How can an antibody grip a surface crowded with positive charge, when acids and greasy side chains sit among the basic ones? Each kind of neighbor asks for something different: a basic group wants an acid or a hydrogen-bonding partner, an acid wants the reverse, and the greasy patches want to be covered. The target is a type VI secretion protein, possibly only one domain of it, and the binder is an antibody Fv. Structures and verdicts on binding alike come from computed predictions of the interface, not from measurement.

Target sequence: MVDKDILKKRLEAANFISNNGRVLRTINVLRYKYSELKSVESVVAMDGVEKWEFLDCVNYLTEERYIRLRDIATKNEVLELSQDVNYRNLEAKLTSKGIKLLARGIIDDMVEV
Starting design, heavy chain then light chain: VH: QVQLQQSGAELVKPGASVKLSCKASGYTFTKRFIYWVKQRPGQGLEWIGEINTSNGKTNFNEKFKSKATLTVDKSSSTAYMQLSSLTSEDSAVYYCTRMGPNGYWGQGTLVTVSA VL: DIQMTQSPASLSVSVGETVTITCRASENIYGYLAWYQQKQGKSPQLLVYAANILDDGVPSRFSGSGSGTQYSLKINSLQSEDFGSYYCQHNGRYTSTFGGGTKLEIK

This is the structural model for those sequences.
């Protein structure tokens, strides 16, 4: 019998891989321009991506340098999401590494491109 | 340095199957997708399908979905394509290639289907 | 599936000329486009990926451009080694489609 907690963790892991791809592809709609994170969130929410899932993806994609974050008002680069940063003030853009990932020049097991 | 070495030419009869190989060297095999391309004599390129070499997941051109099977052997860094129920329409050169930047192509394998 | 319409089907040009080959997709492909060169009797070789990024070792006389449904490969000051066939390719999430090809011949 599969433990309910184990099954839940497997579903969350599968969602993370798929959601990373959704977020990355959504940012790619404008490819060479910044997309506001609140706008990207709104788009992926139509596919059932919850806020905590979206922020997990933004963290991962930023840490792996597939996307670059900056403050909308100041244009200062933001290297990570933190408790002191309101993500609704941020925008994201694909890096060259993110473009290569989408072009299948990189395999990342945590991102379904 | 990067190389995709394909298996040798095949002469086969209609209705048979053939399994083509594509051995990678000079890079980490599981870090790149492999896809397969068909080219009939004097004609253009036709995408058959692709395989994620890390997890084995495949996508196919619908035209080839029942014709081709793609697999990998990670331990030998080799991708395979099996073509089934061969007809004269399957006579072509078949290429393997890795997708994306620094996209290297194998030398091609000629398959000839002859009664 | 996405249709890729490549034009022209053939060109007859002289060394030193500049050519443009175009590829039109049936729907927005978001820059998921590559260009390949195939010389007579040889395997194809990647020239451009992600619509406008030259692969390593490709001469700077080649350039890719475009967005949405319209993409182009430009070859400035053709060299004798540039003659052959050229293909665009859409590299979509689930499927991939080559254009019909352009044969570039010496005039």
């Amino acid at each position: 019998m599969v433990d309910k907690d184990i099954l839940k963790k497997r579903l969350e892991a599968a969602n993370f891989i798929s959601n990373n791809g959704r977020v990355l592809r959504t940012i790619n709609v404008l490819r060479y321009k910044y997309s506001e994170l609140k706008s990207v969130e709104s788009v992926v929410a139509m596919d059932g991506v919850e806020k905590w899932e979206f922020l997990d993806c933004v963290n991962y994609l930023t840490e792996e340098r597939y996307i670059r974050l900056r403050d909308i008002a100041t244009k200062n680069e933001v290297l990570e999401l933190s408790q002191d940063v309101n993500y609704r003030n941020l925008e994201a853009k694909l890096t060259s590494k993110g473009i290569k990932l989408l072009a299948r020049g990189i395999i990342d097991d945590m991102v379904e491109v | 340095q990067v190389q995709l070495q394909q298996s040798g030419a095949e002469l086969v009869k209609p209705g048979a199957s053939v399994k083509l190989s594509c051995k990678a060297s000079g890079y980490t095999f599981t870090k790149r997708f492999i896809y397969w391309v068909k080219q009939r004599p004097g004609q253009g390129l036709e995408w058959i399908g692709e395989i994620n070499t890390s997890n084995g997941k495949t996508n196919f051109n619908e035209k080839f979905k029942s014709k081709a099977t793609l697999t990998v052997d990670k331990s030998s860094s080799t991708a395979y394509m099996q073509l089934s129920s061969l007809t004269s329409e399957d006579s072509a050169v078949y290429y393997c290639t890795r997708m994306g930047p620094n996209g290297y192509w194998g030398q091609g394998t000629l398959v000839t289907v002859s009664a | 599936d996405i249709q890729m319409t490549q034009s022209p089907a053939s060109l007859s040009v002289s060394v030193g000329e500049t050519v443009t080959i175009t590829c039109r997709a049936s729907e927005n492909i978001y820059g998921y486009l590559a260009w390949y060169q195939q010389k007579q009797g040889k395997s194809p070789q990647l020239l451009v990926y992600a619509a406008n990024i030259l692969d390593d070792g490709v001469p700077s006389r080649f350039s890719g451009s475009g967005s949405g449904t319209q993409y182009s490969l430009k070859i400035n000051s053709l060299q004798s080694e540039d003659f052959g066939s050229y293909y665009c390719q859409h590299n979509g999430r689930y499927t991939s489609t080559f254009g019909g090809g352009t044969k570039l011949e010496i005039k």

Residues are numbered sequentially along each chain. The target's site offers the basic R25, R31, K100 and R104, the acidic D109 and E112, and the greasy V29, I106, I107 and V113. In the starting design, heavy-chain F33 packs on target R104 and I107, heavy-chain P101 covers K100 and G105, and heavy-chain K57 forms a salt bridge with E112. On the other side, light-chain Y30 rests on V29, light-chain Y32 hydrogen-bonds to N28, and light-chain R93 reaches E112 while lying close to R25. This design is the first template; each step edits the current template, which changes only when an edited design ranks higher.

What happens if light-chain Y49M, in the framework, is joined with light-chain N91W in CDR-L3? The pair ranks far lower, and the template stays. Both original residues touch the target only lightly, Y49 at K100 and A103 and N91 at R104, and the edited design has no dependable placement on the target. Such slight contacts don't account for so large a drop, and the pair can't be separated here.

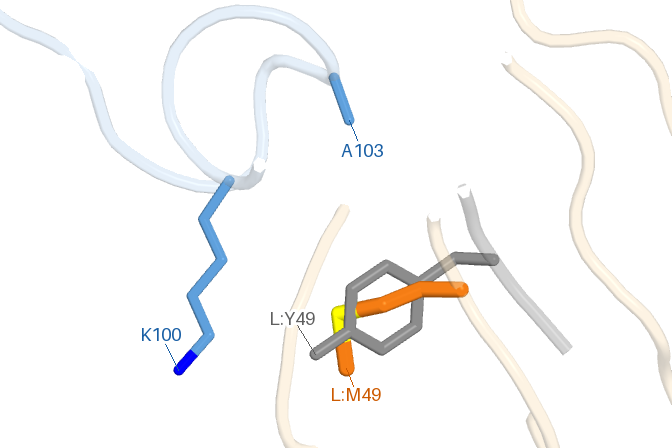
Light-chain Y49M beside target K100 and A103, with the old side chain in gray, the new one in orange and the target's residues in blue. Only one of the repeated predictions is pictured each time, with dashes for its possible hydrogen bonds; only those that persist from model to model count as bonds in the text.

Would two new acids suit this basic surface, as light-chain G31D in CDR-L1 + light-chain Y49E in the framework? Predicted binding is greatly reduced, so the template is kept. G31 had given a backbone hydrogen bond to target R31, and Y49 had brushed K100 and A103; neither contact can be read with confidence afterward. Opposite charge nearby is evidently not enough by itself, though the contacts don't show which edit does the harm.

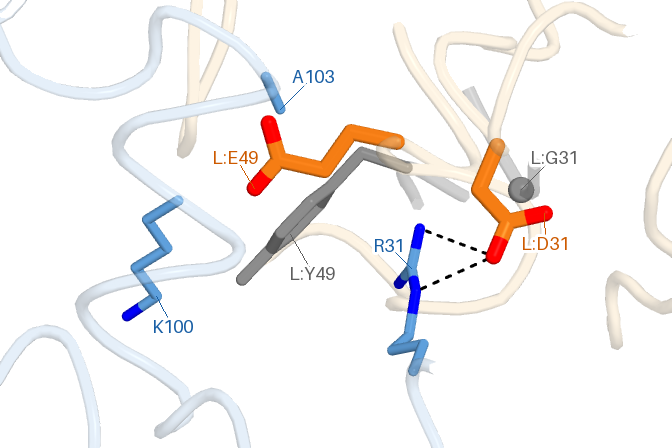
Light-chain G31D and Y49E, with target R31, K100 and A103.

Can heavy-chain F33P, in CDR-H1, stand in for the phenylalanine? It comes out far behind in the prediction, and F33 remains. The phenylalanine had packed on target R104 and I107, and with proline the modelled complex loses its definite arrangement. A likely reason is the loss of a broad aromatic face that covered both residues.

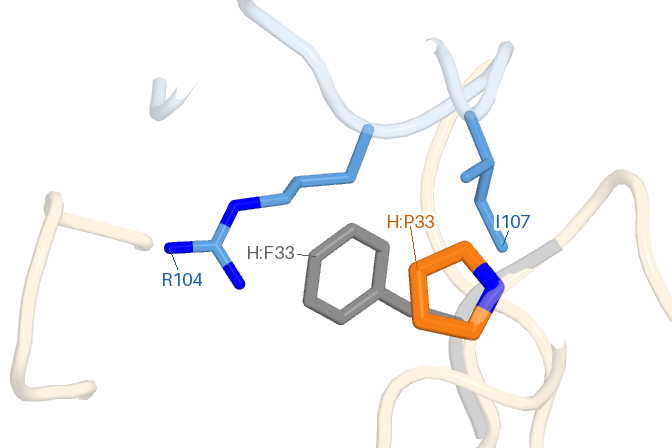
Heavy-chain F33P, with target R104 and I107.

How does the template take two modest-looking changes, heavy-chain N52Q in CDR-H2 + heavy-chain P101T in CDR-H3? Badly: the double edit ranks far worse and is dropped. N52 had packed on target I107, and P101 on K100 and G105, but the new design can't be placed reliably. Losing proline's compact, greasy ring may contribute, yet this step alone can't divide the blame.

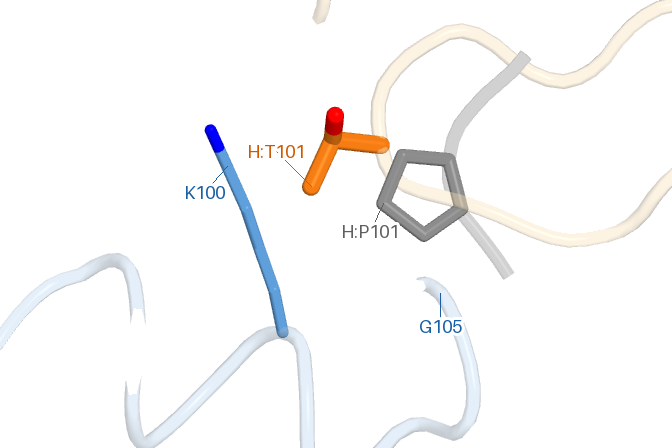
Heavy-chain P101T, with target K100 and G105.

Is another ring enough at the framework position, as in light-chain Y49H? The prediction puts this single edit far behind, and the template doesn't move. Tyrosine's contact with target K100 and A103 was slight, and with histidine no trustworthy pose is left. Histidine's ring is smaller and more polar, which may matter, but the listed contacts are too thin to explain the size of the fall.

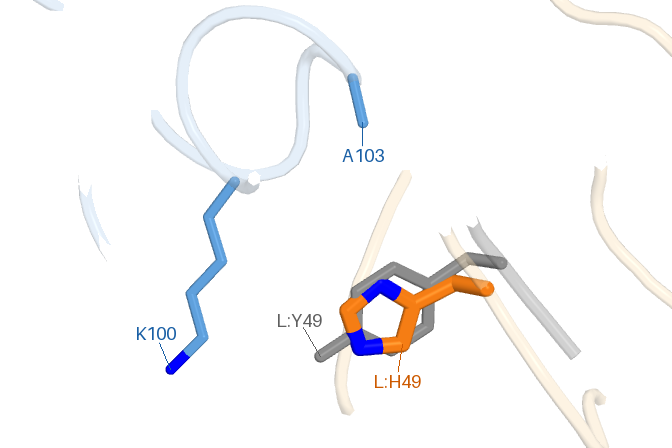
Light-chain Y49H, with target K100 and A103.

Could a large aromatic group gain ground in CDR-H3, through heavy-chain G100W? No; it ranks far lower, and G100 stays. The glycine had only light contact with target A103, R104 and G105, and the tryptophan version doesn't settle into a clear position. Bulk is the probable trouble, since glycine has no side chain and tryptophan has the largest.

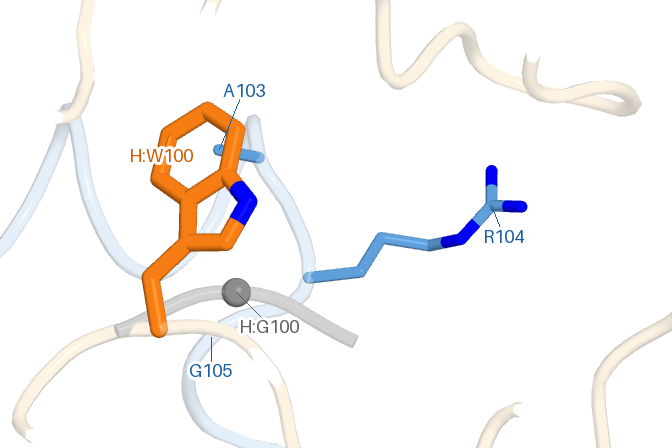
Heavy-chain G100W, with target A103, R104 and G105.

What does a bigger aromatic ring do in CDR-L1, with light-chain Y30W? Predicted binding is essentially unchanged, so the edit isn't carried forward. The packing on target V29 and the backbone hydrogen bond to R31 both persist, and the backbone gains another to N28. Either aromatic side chain can apparently cover the valine, and the added bond brings no visible advantage.

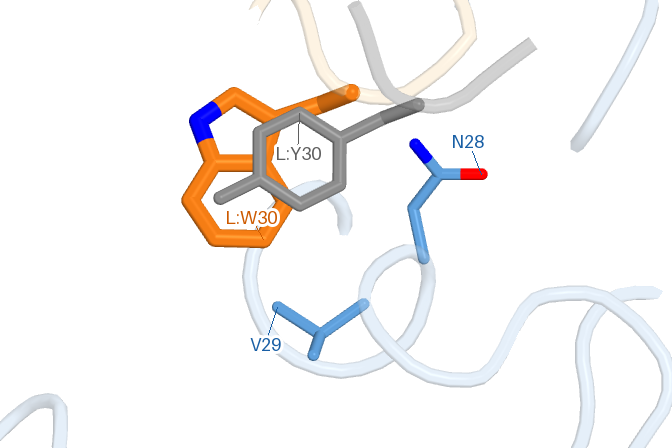
Light-chain Y30W, with target N28 and V29.

Does the template tolerate heavy-chain K57Y in CDR-H2 + light-chain G92E in CDR-L3? Together they rank far worse, and neither is kept. K57 had formed a salt bridge with target E112, while G92 had offered a backbone hydrogen bond to R104; no firm binding arrangement remains to show what replaced them. Tyrosine can't supply lysine's positive charge opposite E112, which may be part of the cost, but the glutamate came in at the same time.

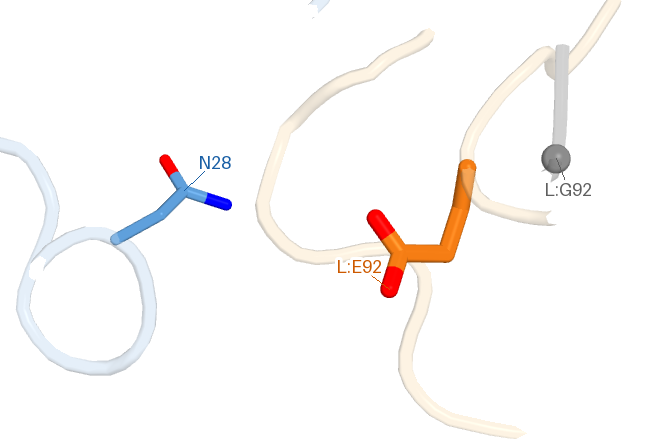
Light-chain G92E, laid onto the earlier design's pose, with target N28.

What if the heavy-chain changes are gentler: F33I in CDR-H1 + G100S in CDR-H3? The design ranks worse, though not drastically, and the template holds. I33 still packs on target I107 but no longer on R104. S100, meanwhile, gains a hydrogen bond to the backbone of A103 and a backbone-to-backbone one with G105. Those gains don't make up the difference, perhaps because isoleucine lacks phenylalanine's flat aromatic surface, though the two edits were never tried apart.

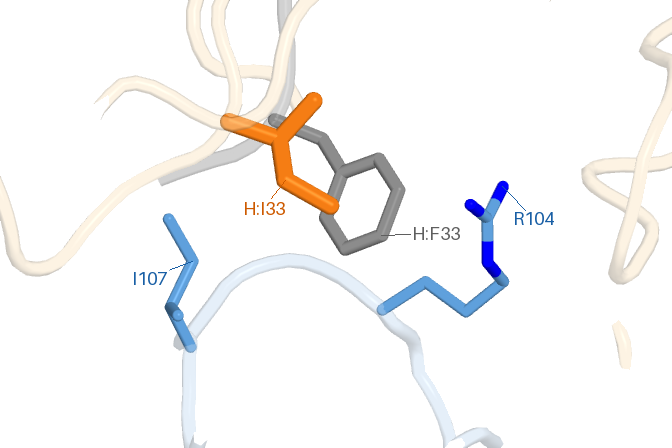
Heavy-chain F33I, with target R104 and I107.

Can heavy-chain N52L in CDR-H2 and light-chain Y32H in CDR-L1 go in together? The outcome is about level with the template, which therefore stays. L52 keeps the packing on target I107. H32 keeps its packing on L102 but loses the hydrogen bond to N28, and hydrogen bonds from heavy-chain K31, R32 and S54 disappear as well. Why the ranking holds despite these losses is not clear from the contacts.

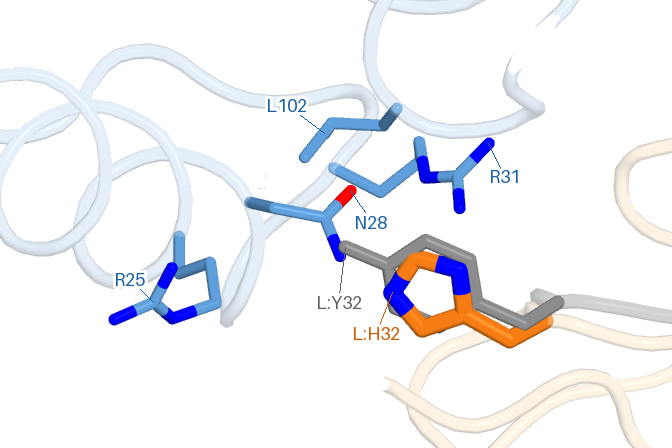
Light-chain Y32H, with target R25, N28, R31 and L102.

In CDR-L2, is light-chain N52H a fair exchange? It ranks about the same, and the asparagine is retained. Both residues hydrogen-bond to target Y32 and pack on it. Histidine, also polar, seems able to do the same job.

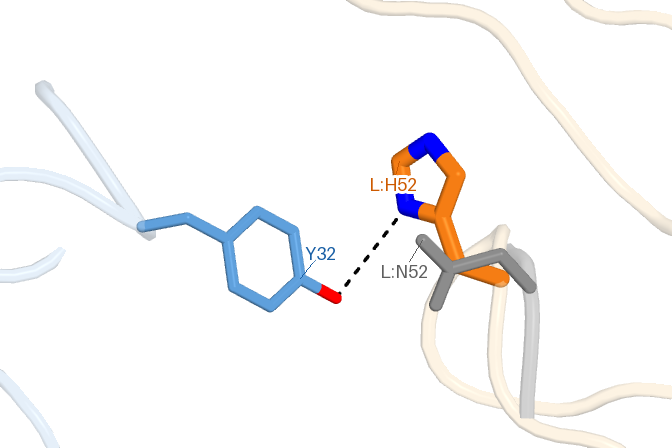
Light-chain N52H, with target Y32.

What follows when a positive charge is removed from CDR-L3 by light-chain R93Q? This one ranks higher, and Q93 joins the template. The arginine had made a salt bridge with target E112 and a hydrogen bond to the backbone of V113, both now gone, but it had also sat close to R25, a like charge. Q93 hydrogen-bonds to R25 instead, while keeping the packing on R25 and V113 and the backbone hydrogen bond to R104. Relief from that repulsion probably outweighs the lost salt bridge.

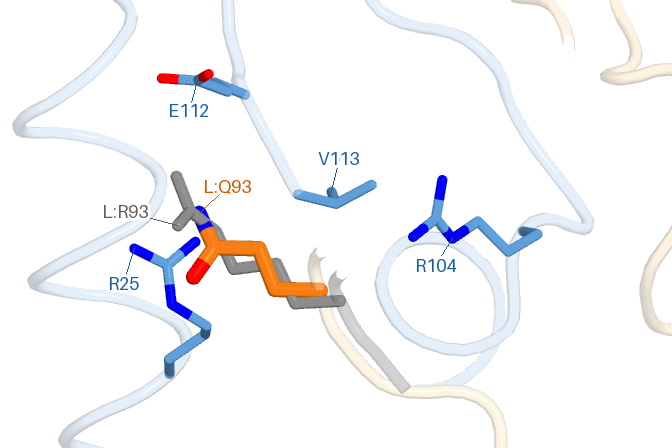
Light-chain R93Q, with target R25, R104, E112 and V113.

With Q93 in place, does a greasy ring serve in CDR-L2, as light-chain N52F? It comes out behind in the prediction, and N52 stays. The phenylalanine packs on target Y32 but gives up asparagine's hydrogen bond to it, and light-chain Y30 also loses its backbone hydrogen bond to R31. Phenylalanine's side chain can't form an ordinary hydrogen bond, a plausible reason for the lower rank.

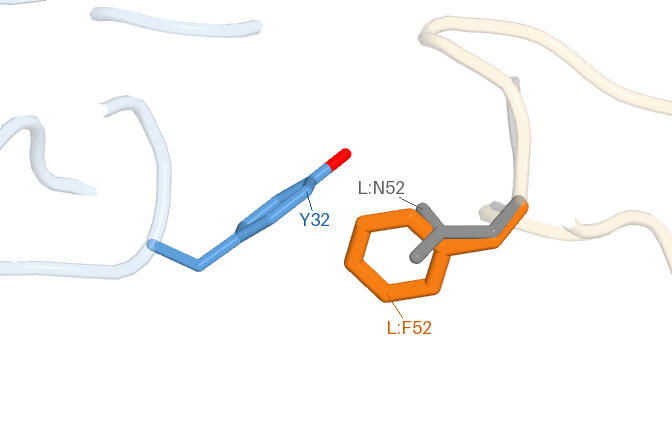
Light-chain N52F, with target Y32.

Can the CDR-H3 proline be pared down to nothing, by heavy-chain P101G? Predicted binding drops steeply, and the template keeps P101. In the current template that proline packs on target K100, A103 and G105; the glycine version yields no pose worth trusting. Glycine has no side chain to cover those residues, which fits the loss.

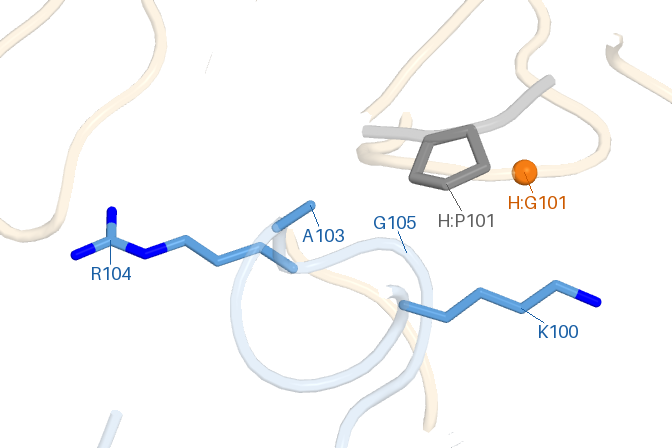
Heavy-chain P101G, with target K100, A103, R104 and G105.

How do heavy-chain R32Y in CDR-H1 + heavy-chain N102D in CDR-H3 fare? Far worse than the template, so both are set aside. R32 had packed on target G105 and hydrogen-bonded to its backbone, whereas N102 had no lasting contact. The modelled interface is now too uncertain to read. Loss of the arginine's contacts is one possible cause, but the added negative charge can't be ruled out.

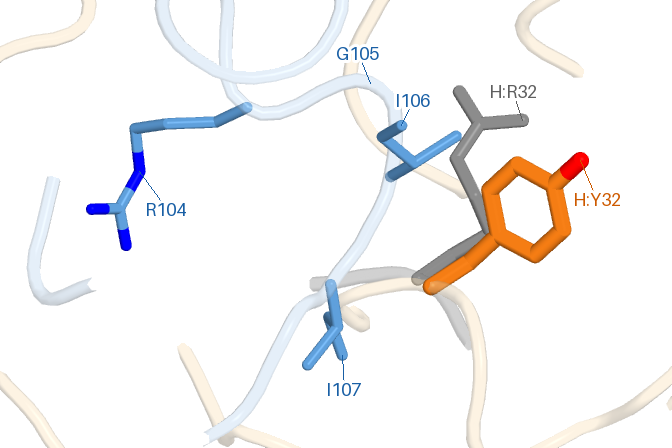
Heavy-chain R32Y, with target R104, G105, I106 and I107.

What do heavy-chain G56L in CDR-H2 and light-chain Y32E in CDR-L1 do as a pair? They rank better, and both enter the template. E32 forms a salt bridge with target R25 and keeps the hydrogen bond to N28, giving up the packing on L102. L56, like the glycine before it, has no steady contact with the target. The new pairing of opposite charges is the likelier source of the gain, though the edits weren't tested separately.

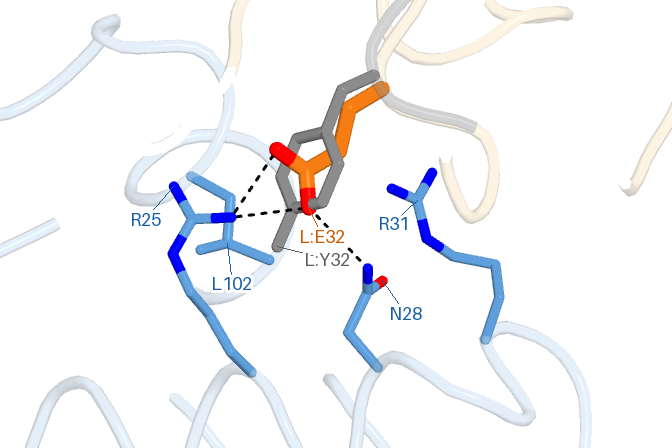
Light-chain Y32E, with target R25, N28, R31 and L102.

The overall best is this template, carrying heavy-chain G56L and light-chain Y32E + R93Q. It ranks far better than the starting design, with moderate confidence in its predicted interface.

Final design, heavy chain then light chain: VH: QVQLQQSGAELVKPGASVKLSCKASGYTFTKRFIYWVKQRPGQGLEWIGEINTSNLKTNFNEKFKSKATLTVDKSSSTAYMQLSSLTSEDSAVYYCTRMGPNGYWGQGTLVTVSA VL: DIQMTQSPASLSVSVGETVTITCRASENIYGELAWYQQKQGKSPQLLVYAANILDDGVPSRFSGSGSGTQYSLKINSLQSEDFGSYYCQHNGQYTSTFGGGTKLEIK

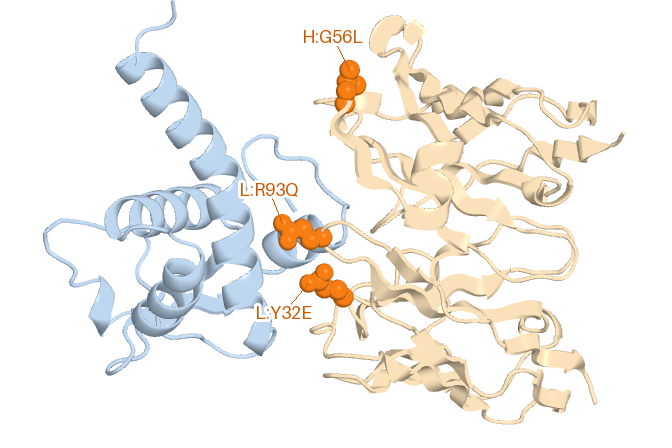
The whole final complex, with the target in pale blue, the binder in pale orange and the side chains that differ from the start as orange spheres.

What, then, does this target want from a binder? The predictions favor matching charge around target R25: a neutral, polar glutamine at light-chain 93 rather than an arginine, and probably an acid at light-chain 32. An acid isn't welcome everywhere, since the designs with G31D + Y49E and with G92E, itself paired with K57Y, both fell far behind.

The heavy chain appears to need an aromatic side chain at 33, over target R104 and I107, and proline at 101, against K100, A103 and G105. Position 100 between them should stay small: tryptophan fared very badly, and serine has been seen only alongside F33I, in a design that ranked lower. At 52, leucine looks tolerable, while glutamine was tried only with P101T. Keeping K57 opposite E112 and R32 against G105 is prudent, though their replacements were never tested alone.

On the light chain, 49 favors tyrosine; methionine, glutamate and histidine all accompanied large drops, and only histidine was tried by itself. Position 30 accepts tyrosine or tryptophan over V29. Position 52 wants a polar side chain that can hydrogen-bond to target Y32, as asparagine and histidine do and phenylalanine doesn't. The things to avoid are a positive charge beside R25, bulk at heavy-chain 100, and the loss of the side chains that cover R104, I107 and K100.